The binder, a nanobody, covers a largely helical surface of a VapC family toxin from a Salinisphaera type II toxin-antitoxin system. Here, exposed hydrophobic side chains lie beside strand residues, with polar and charged groups around them.

Target sequence: MLFWDACAVIYFVDNIEPWASRLSARLLELDSRFSGHAVSELSLLECRIKPLREQNAAVLAAYDRFFSRKDLLQVPVNKAVILEAARVRAAYNLKTPDAFQAASALSLAGEVLFVTNDRCFDKVLGLRTEIIE

Starting nanobody: QVQLQESGGGLVQPGGSLRLSCAASGRFDKANMISWFRQAPGKEREFVATARWNRVAIFYADSVQGRFTVSRDNAKNTVYLQMNSLKPEDTAVYYCAIFALQEDGGLKGYWGQGTQVTVSS

Predicted structure:
Amino acid sequence: MLFWDACAVIYFVDNIEPWASRLSARLLELDSRFSGHAVSELSLLECRIKPLREQNAAVLAAYDRFFSRKDLLQVPVNKAVILEAARVRAAYNLKTPDAFQAASALSLAGEVLFVTNDRCFDKVLGLRTEIIE
Amino acid sequence: QVQLQESGGGLVQPGGSLRLSCAASGRFDKANMISWFRQAPGKEREFVATARWNRVAIFYADSVQGRFTVSRDNAKNTVYLQMNSLKPEDTAVYYCAIFALQEDGGLKGYWGQGTQVTVSS
């Protein structure tokens, strides 16, 4: 399972270079080893802030298409995830949104690779990270 | 769903040139990027280049920078990889691929079958 941090969703869907190209290439490299894709429901919030401020209807529609996919697992922000995010924030001093992203990935069973551009996640024990530089 | 077919591979001497083609058919979003990968015998598949159908971003692996050039023919739904100054190290099966957002396919990579490039004296 590939778990996408909100930054990965933003770069991919909003086509922000050079990250969109680098992420697309890396997703293709990982495709043979990992099947299935997941995000946090918090990413709905994080992805929509800037295009709402800018009144960018085209980008908002692109996010709607991405989050409407039936083959995208969306991890709910439930009590179990909230409590795990609190533990992660306390242990690793992550910002609250980052702690939720990590906690959501940690809540999934099986092999999970956390796709992000932020090395702050490298320190989280039990979180296997793929850093898109 | 999208289907990709590579062509143009062959045997060439060191310093020579080849032009590979990746023809796309079926339904796909032209906002998708197309990437070139290669796999030498006994090695992992490696990134070569990526391009957008809508032009702006083209990126190359360091090992091919300055020698390989991507171009596009949107009327034919075809992307080209011009390979110049070929070295024995460029010997591989070359693949094109799209990581598609299309609703009638999965959220996954779509790969061609590959075309062999051999650089040998």

All structures and binding outcomes here come from computational prediction, not measurement. Numbering is sequential along each chain and follows no antibody scheme. Each variant is built on, and compared with, the template, meaning the best design so far. Substitutions are always in the binder.

## Variant 1: position 101

We change L to Y at position 101 in CDR3, where leucine packs against target F12 and F66. Predicted affinity worsens. Tyrosine lies against target R65 and R69 instead, while binder F99 loses target W4 and H37, and binder Q102 loses its backbone hydrogen bond to target R69. The larger ring probably disturbs its neighbors in this template.

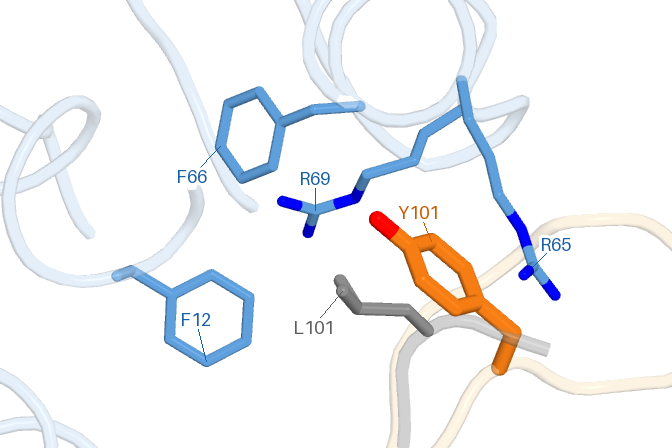
L to Y at position 101, with the old side chain gray, the new one orange, and target F12, R65, F66 and R69 blue. Here and below, any dashes link polar atoms that lie close in one sampled model; the text goes by what most predictions agree on, which may be fewer bonds.

## Variant 2: positions 99 and 101

This variant pairs F to S at position 99 with L to V at position 101. In CDR3, F99 nestles among target W4, F12, L27, L28 and H37, and L101 meets F12 and F66. The predicted effect on binding is strongly negative. No reliable binding arrangement emerges; shrinking both side chains plausibly leaves the hydrophobic patch underfilled.

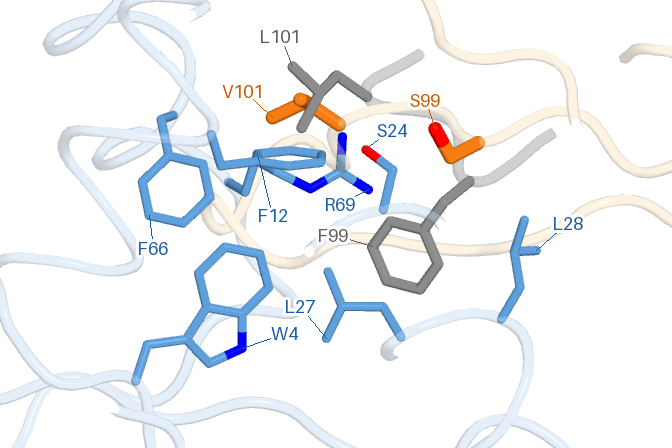
F to S at 99 and L to V at 101, overlaid on the template's pose near target W4, F12, L27, L28 and F66.

## Variant 3: position 99

F to Y at position 99 adds a hydroxyl to the ring that contacts target W4, F12, L27, L28 and H37. The prediction flags a possible large affinity loss. The binder's placement becomes uncertain. A buried hydroxyl needs room and a partner, which this template may not provide.

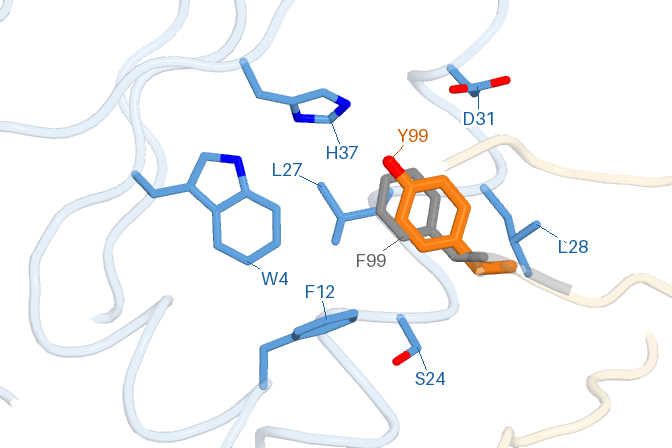
F to Y at position 99, with target W4, F12, L27, L28 and H37.

## Variant 4: position 109

Next is G to A at position 109 in CDR3, whose backbone hydrogen-bonds to target D31. Computed affinity worsens sharply, and the complex is no longer well defined. Glycine allows tight approaches and unusual backbone angles, so even a methyl group may strain this spot.

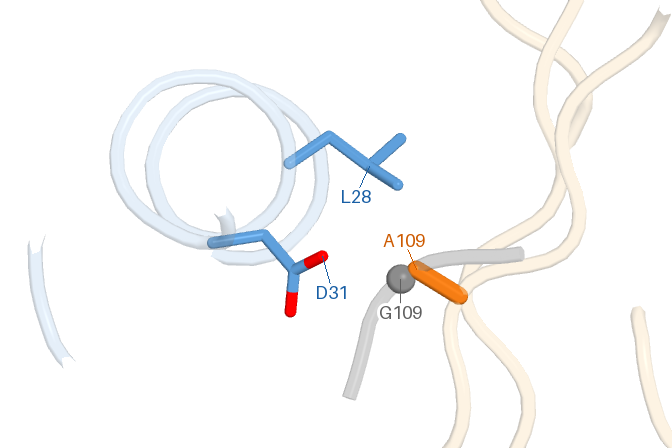
G to A at position 109, with target L28 and D31.

## Variant 5: positions 35 and 98

We combine S to G at position 35 in CDR1 with I to Y at position 98 in CDR3. Both original residues only graze target L28. The modelled effect on binding is strongly negative, with no dependable docking. Such faint contacts cannot explain this; the nanobody's own packing may suffer from either change.

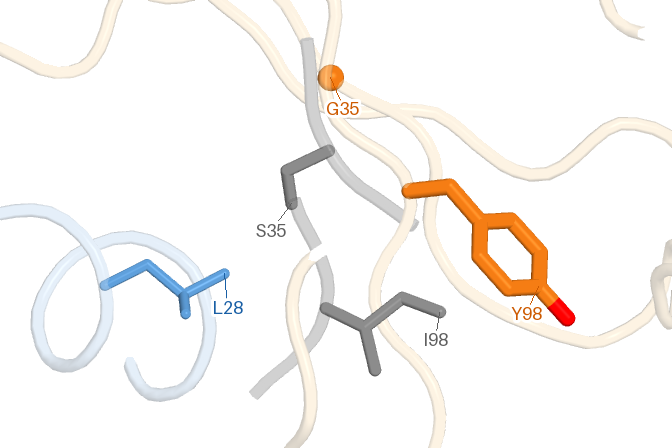
S to G at 35 and I to Y at 98, with target L28.

## Variant 6: positions 105 and 109

G to N at position 105 accompanies G to A at position 109. These CDR3 glycines make backbone hydrogen bonds to target R69 and D31, respectively. The prediction points to a possible affinity loss. N105 holds no lasting contact, A109 rests against D31 without the bond, and binder L107 gains target W4. The setback is milder than with alanine alone, suggesting that asparagine partly compensates.

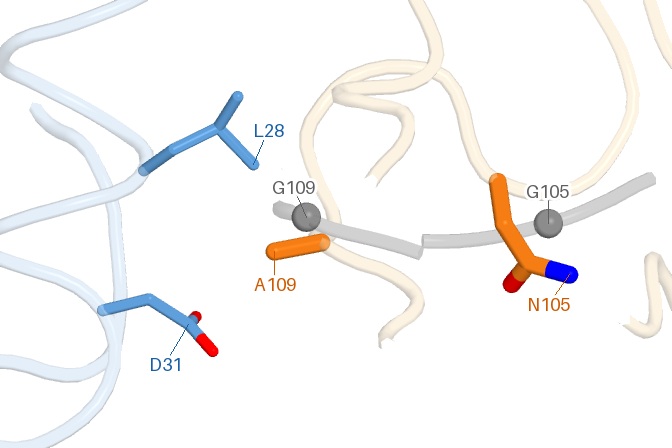
G to N at 105 and G to A at 109, with target L28 and D31.

## Variant 7: position 107

Consider L to M at position 107 in CDR3. Leucine lies against target H37 and bonds through its backbone to H37 and D71. Predicted affinity is essentially maintained, so the template stays. Methionine keeps those interactions and also reaches target W4, F66, R69 and L72. Its flexibility may offset the added packing: more contact need not mean a better design.

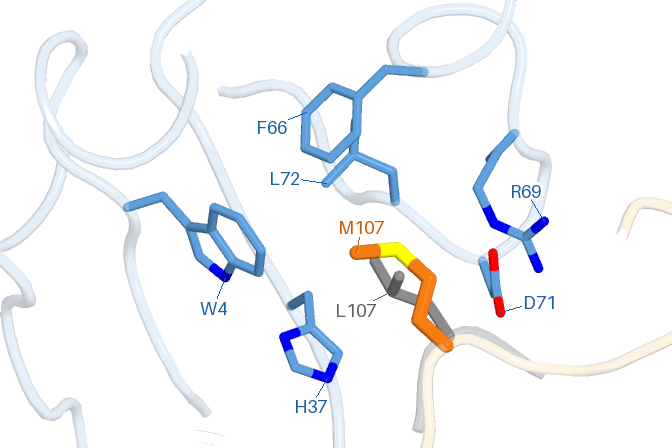
L to M at position 107, with target W4, H37, F66, R69, D71 and L72.

## Variant 8: positions 52 and 57

In CDR2, we make R to F at position 52 and A to V at position 57. Arginine hydrogen-bonds to target N15 and forms a salt bridge with E17, which alanine also touches. The expected effect on binding is strongly negative, and no credible complex results. Phenylalanine can replace neither polar interaction, a likely cause, though valine may contribute.

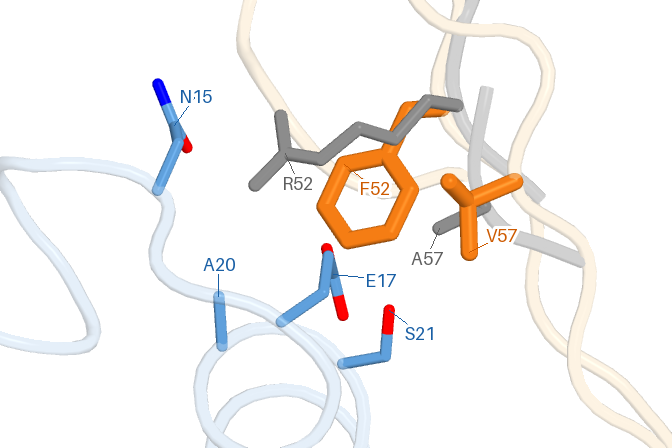
R to F at 52 and A to V at 57, overlaid on the template's pose near target N15 and E17.

## Variant 9: position 98

I to L at position 98 reshapes a side chain that scarcely reaches target L28. A possible large affinity loss is predicted, with the binder's position unresolved. Target contacts offer no explanation; isoleucine's branching near the backbone may support the base of CDR3.

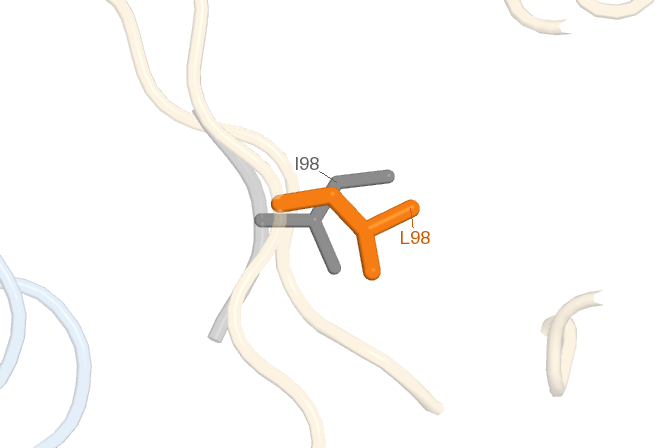
I to L at position 98, overlaid on the template's pose, with no target residue close enough to draw.

## Variant 10: position 105

Now G to N at position 105 stands alone, at the backbone that bonds to target R69. Predicted affinity improves, and this becomes the template. The same bond persists and asparagine adds no contact of its own, so the benefit may lie in the loop's shape.

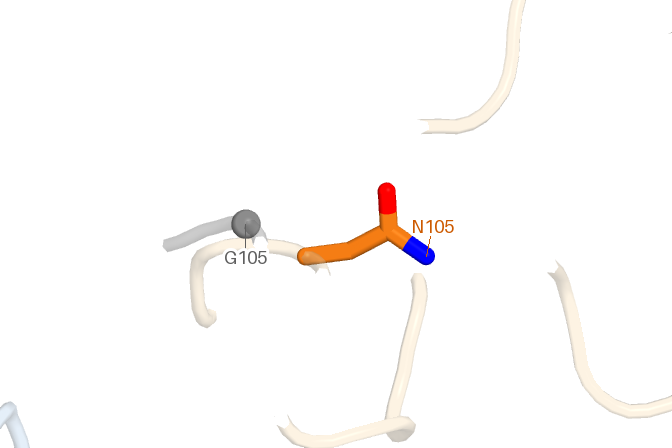
G to N at position 105, with no target residue close enough to draw.

## Variant 11: positions 31 and 109

A to I at position 31 in CDR1 joins G to E at position 109. Alanine brushes target N15, and glycine's backbone bonds to target D31. The computed effect on binding is strongly negative, leaving no trustworthy arrangement. Glutamate could crowd and repel D31, consistent with a preference for glycine, but isoleucine's share is unknown.

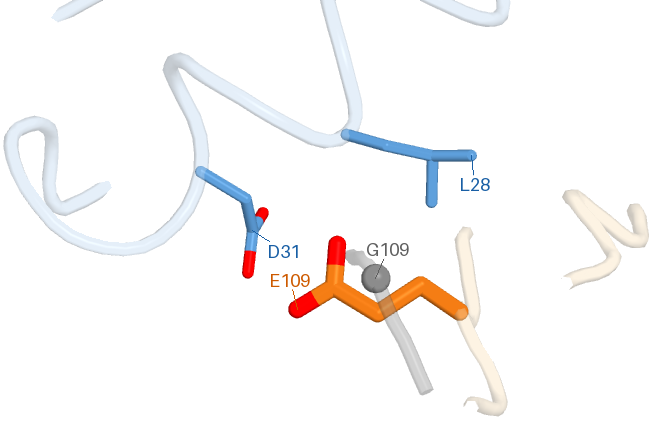
G to E at position 109, with target L28 and D31.

## Variant 12: positions 59 and 97

We try F to Q at position 59 in CDR2 and A to L at position 97 in CDR3. In this template, F59 skims target S21 and R22, while A97 sits against L28. The prediction flags a possible large affinity loss, with no settled docking. Leucine may be too bulky against L28, or the lost aromatic ring may matter.

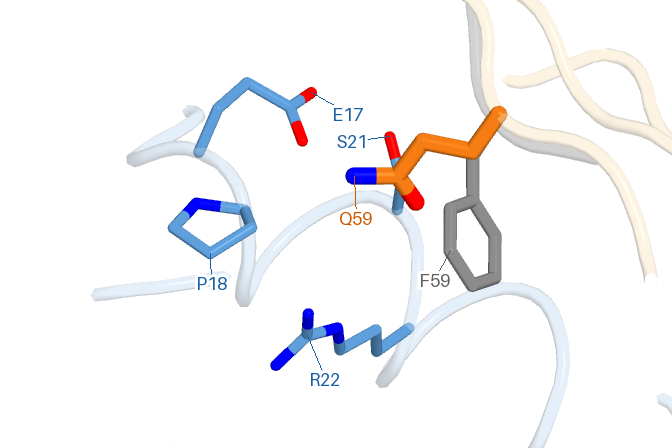
F to Q at position 59, overlaid on the template's pose near target E17, P18, S21 and R22.

## Variant 13: positions 55 and 99

This variant has R to H at position 55 in CDR2 and F to T at position 99. R55 has no persistent target partner, whereas F99 fills the patch around target F12, L27 and L28. Modelled affinity worsens sharply, and the binder cannot be placed reliably. As with serine, a small polar residue at 99 is the likelier culprit, though neither is tested alone.

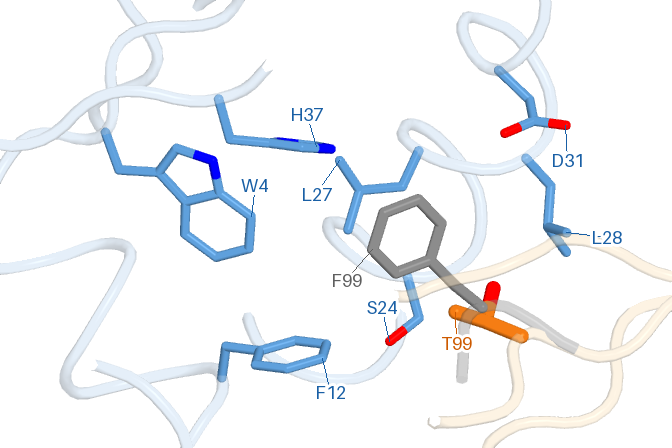
F to T at position 99, with target W4, F12, L27, L28 and H37.

## Variant 14: positions 59 and 107

F to L at position 59 comes with L to P at position 107. F59 lightly touches target S21 and R22; L107 contacts target H37, F66 and R69, with backbone bonds to H37 and D71. The predicted effect on binding is negative.

L59 only grazes R22. P107 contacts target W4 and H37 and keeps the H37 bond but loses the D71 bond, probably because proline lacks an amide hydrogen. Binder residues 101, 102 and 105 also lose their backbone bonds to R69. A new salt bridge from binder D29 to R69, and contacts from binder K30 to target F12 and V13, apparently cannot compensate.

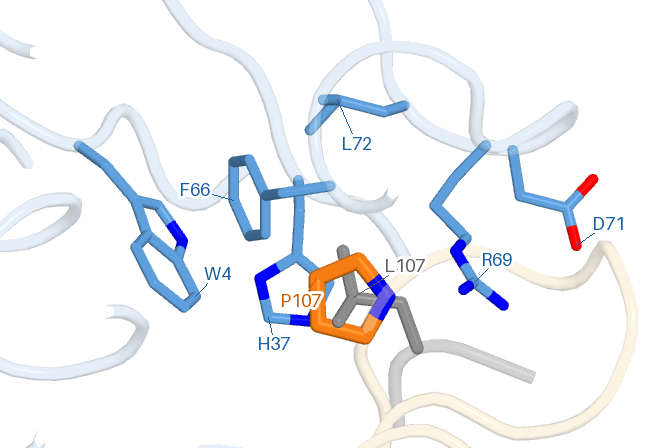
L to P at position 107, with target W4, H37, F66, R69 and D71.

## Variant 15: positions 33 and 105

We make M to P at position 33 in CDR1 and N to H at position 105. Methionine covers target A20, S21 and S24, and asparagine's backbone bonds to R69. The prediction flags a possible affinity gain, and both substitutions enter the template.

P33 retains S21 and S24, while H105 has no stable contact. Binder R52 gains a hydrogen bond to target S21 but packs less on N15. Binder L101 gives up target F12 and now packs against R69 instead of bonding to it, while binder E103 gains a backbone bond there. Proline may stiffen CDR1 or make room for R52, but the substitutions cannot be credited separately.

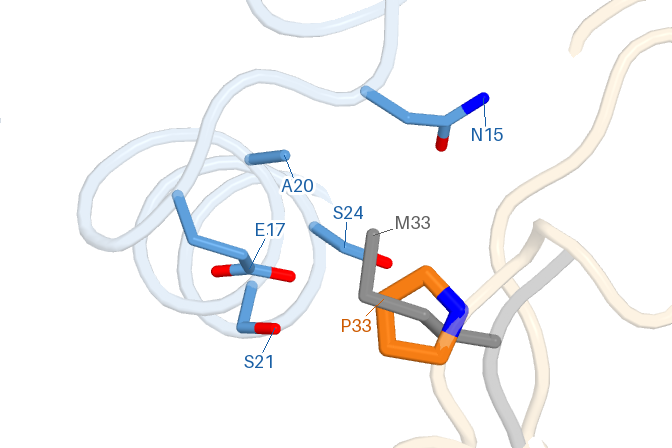
M to P at position 33, with target A20, S21 and S24.

## Variant 16: positions 99 and 101

We combine F to Y at position 99 with L to Y at position 101. F99 contacts target W4, F12, L27, L28 and H37, and L101 now touches F66 and R69. Predicted affinity improves, and both substitutions are kept.

Y99 loses W4 but retains the rest and hydrogen-bonds to H37, while Y101 lies against R69. Binder R52, A57 and L107 gain packing on target N15, E17 and R69, respectively; L107 loses F66, and binder E103 loses its bond to R69. Each tyrosine alone fared worse in the starting design, so their benefit probably depends on each other, on the changes at 33 and 105, or on both.

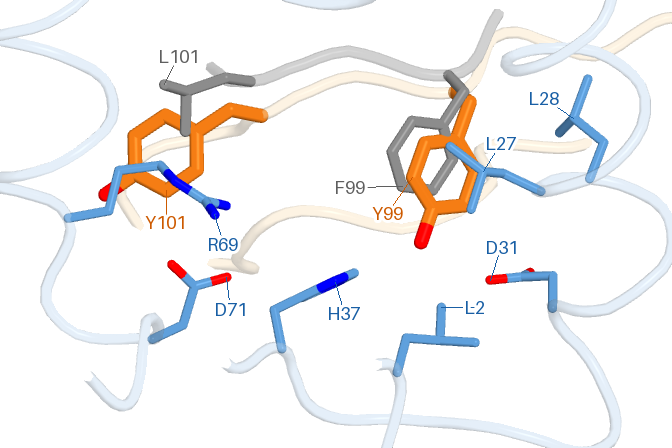
F to Y at 99 and L to Y at 101, with target L27, L28, H37 and R69.

## What the target favors

The best design carries P33, Y99, Y101 and H105. It is predicted to bind far better than the start, through a confidently modelled interface.

Final nanobody: QVQLQESGGGLVQPGGSLRLSCAASGRFDKANPISWFRQAPGKEREFVATARWNRVAIFYADSVQGRFTVSRDNAKNTVYLQMNSLKPEDTAVYYCAIYAYQEDHGLKGYWGQGTQVTVSS

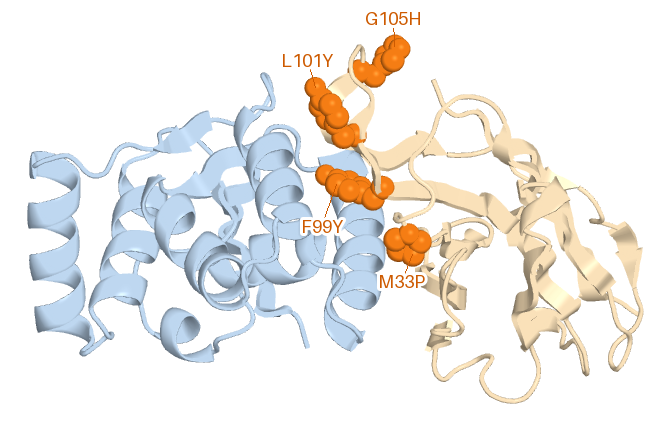
The final complex, with the target pale blue, the binder pale orange, and side chains that differ from the start as orange spheres.

The predictions favor an aromatic ring at binder position 99 against target F12, L27, L28 and H37, with tyrosine at 99 and 101 succeeding only together in the later template. Binder A97 and framework F37, F47 and W111 complete the hydrophobic cover over target A25 and L28. At the polar edge, binder R52 supplies positive charge for target E17 and hydrogen bonds for N15 and S21, with compact P33 against target S24.

Backbone matters too. The predictions favor leucine or methionine at 107, bonding to target H37 and D71, and glycine at 109 beside target D31. They argue against small polar residues at 99, proline at 107, a side chain at 109, an uncharged replacement for R52, and replacing I98, although several of these changes appear only in pairs.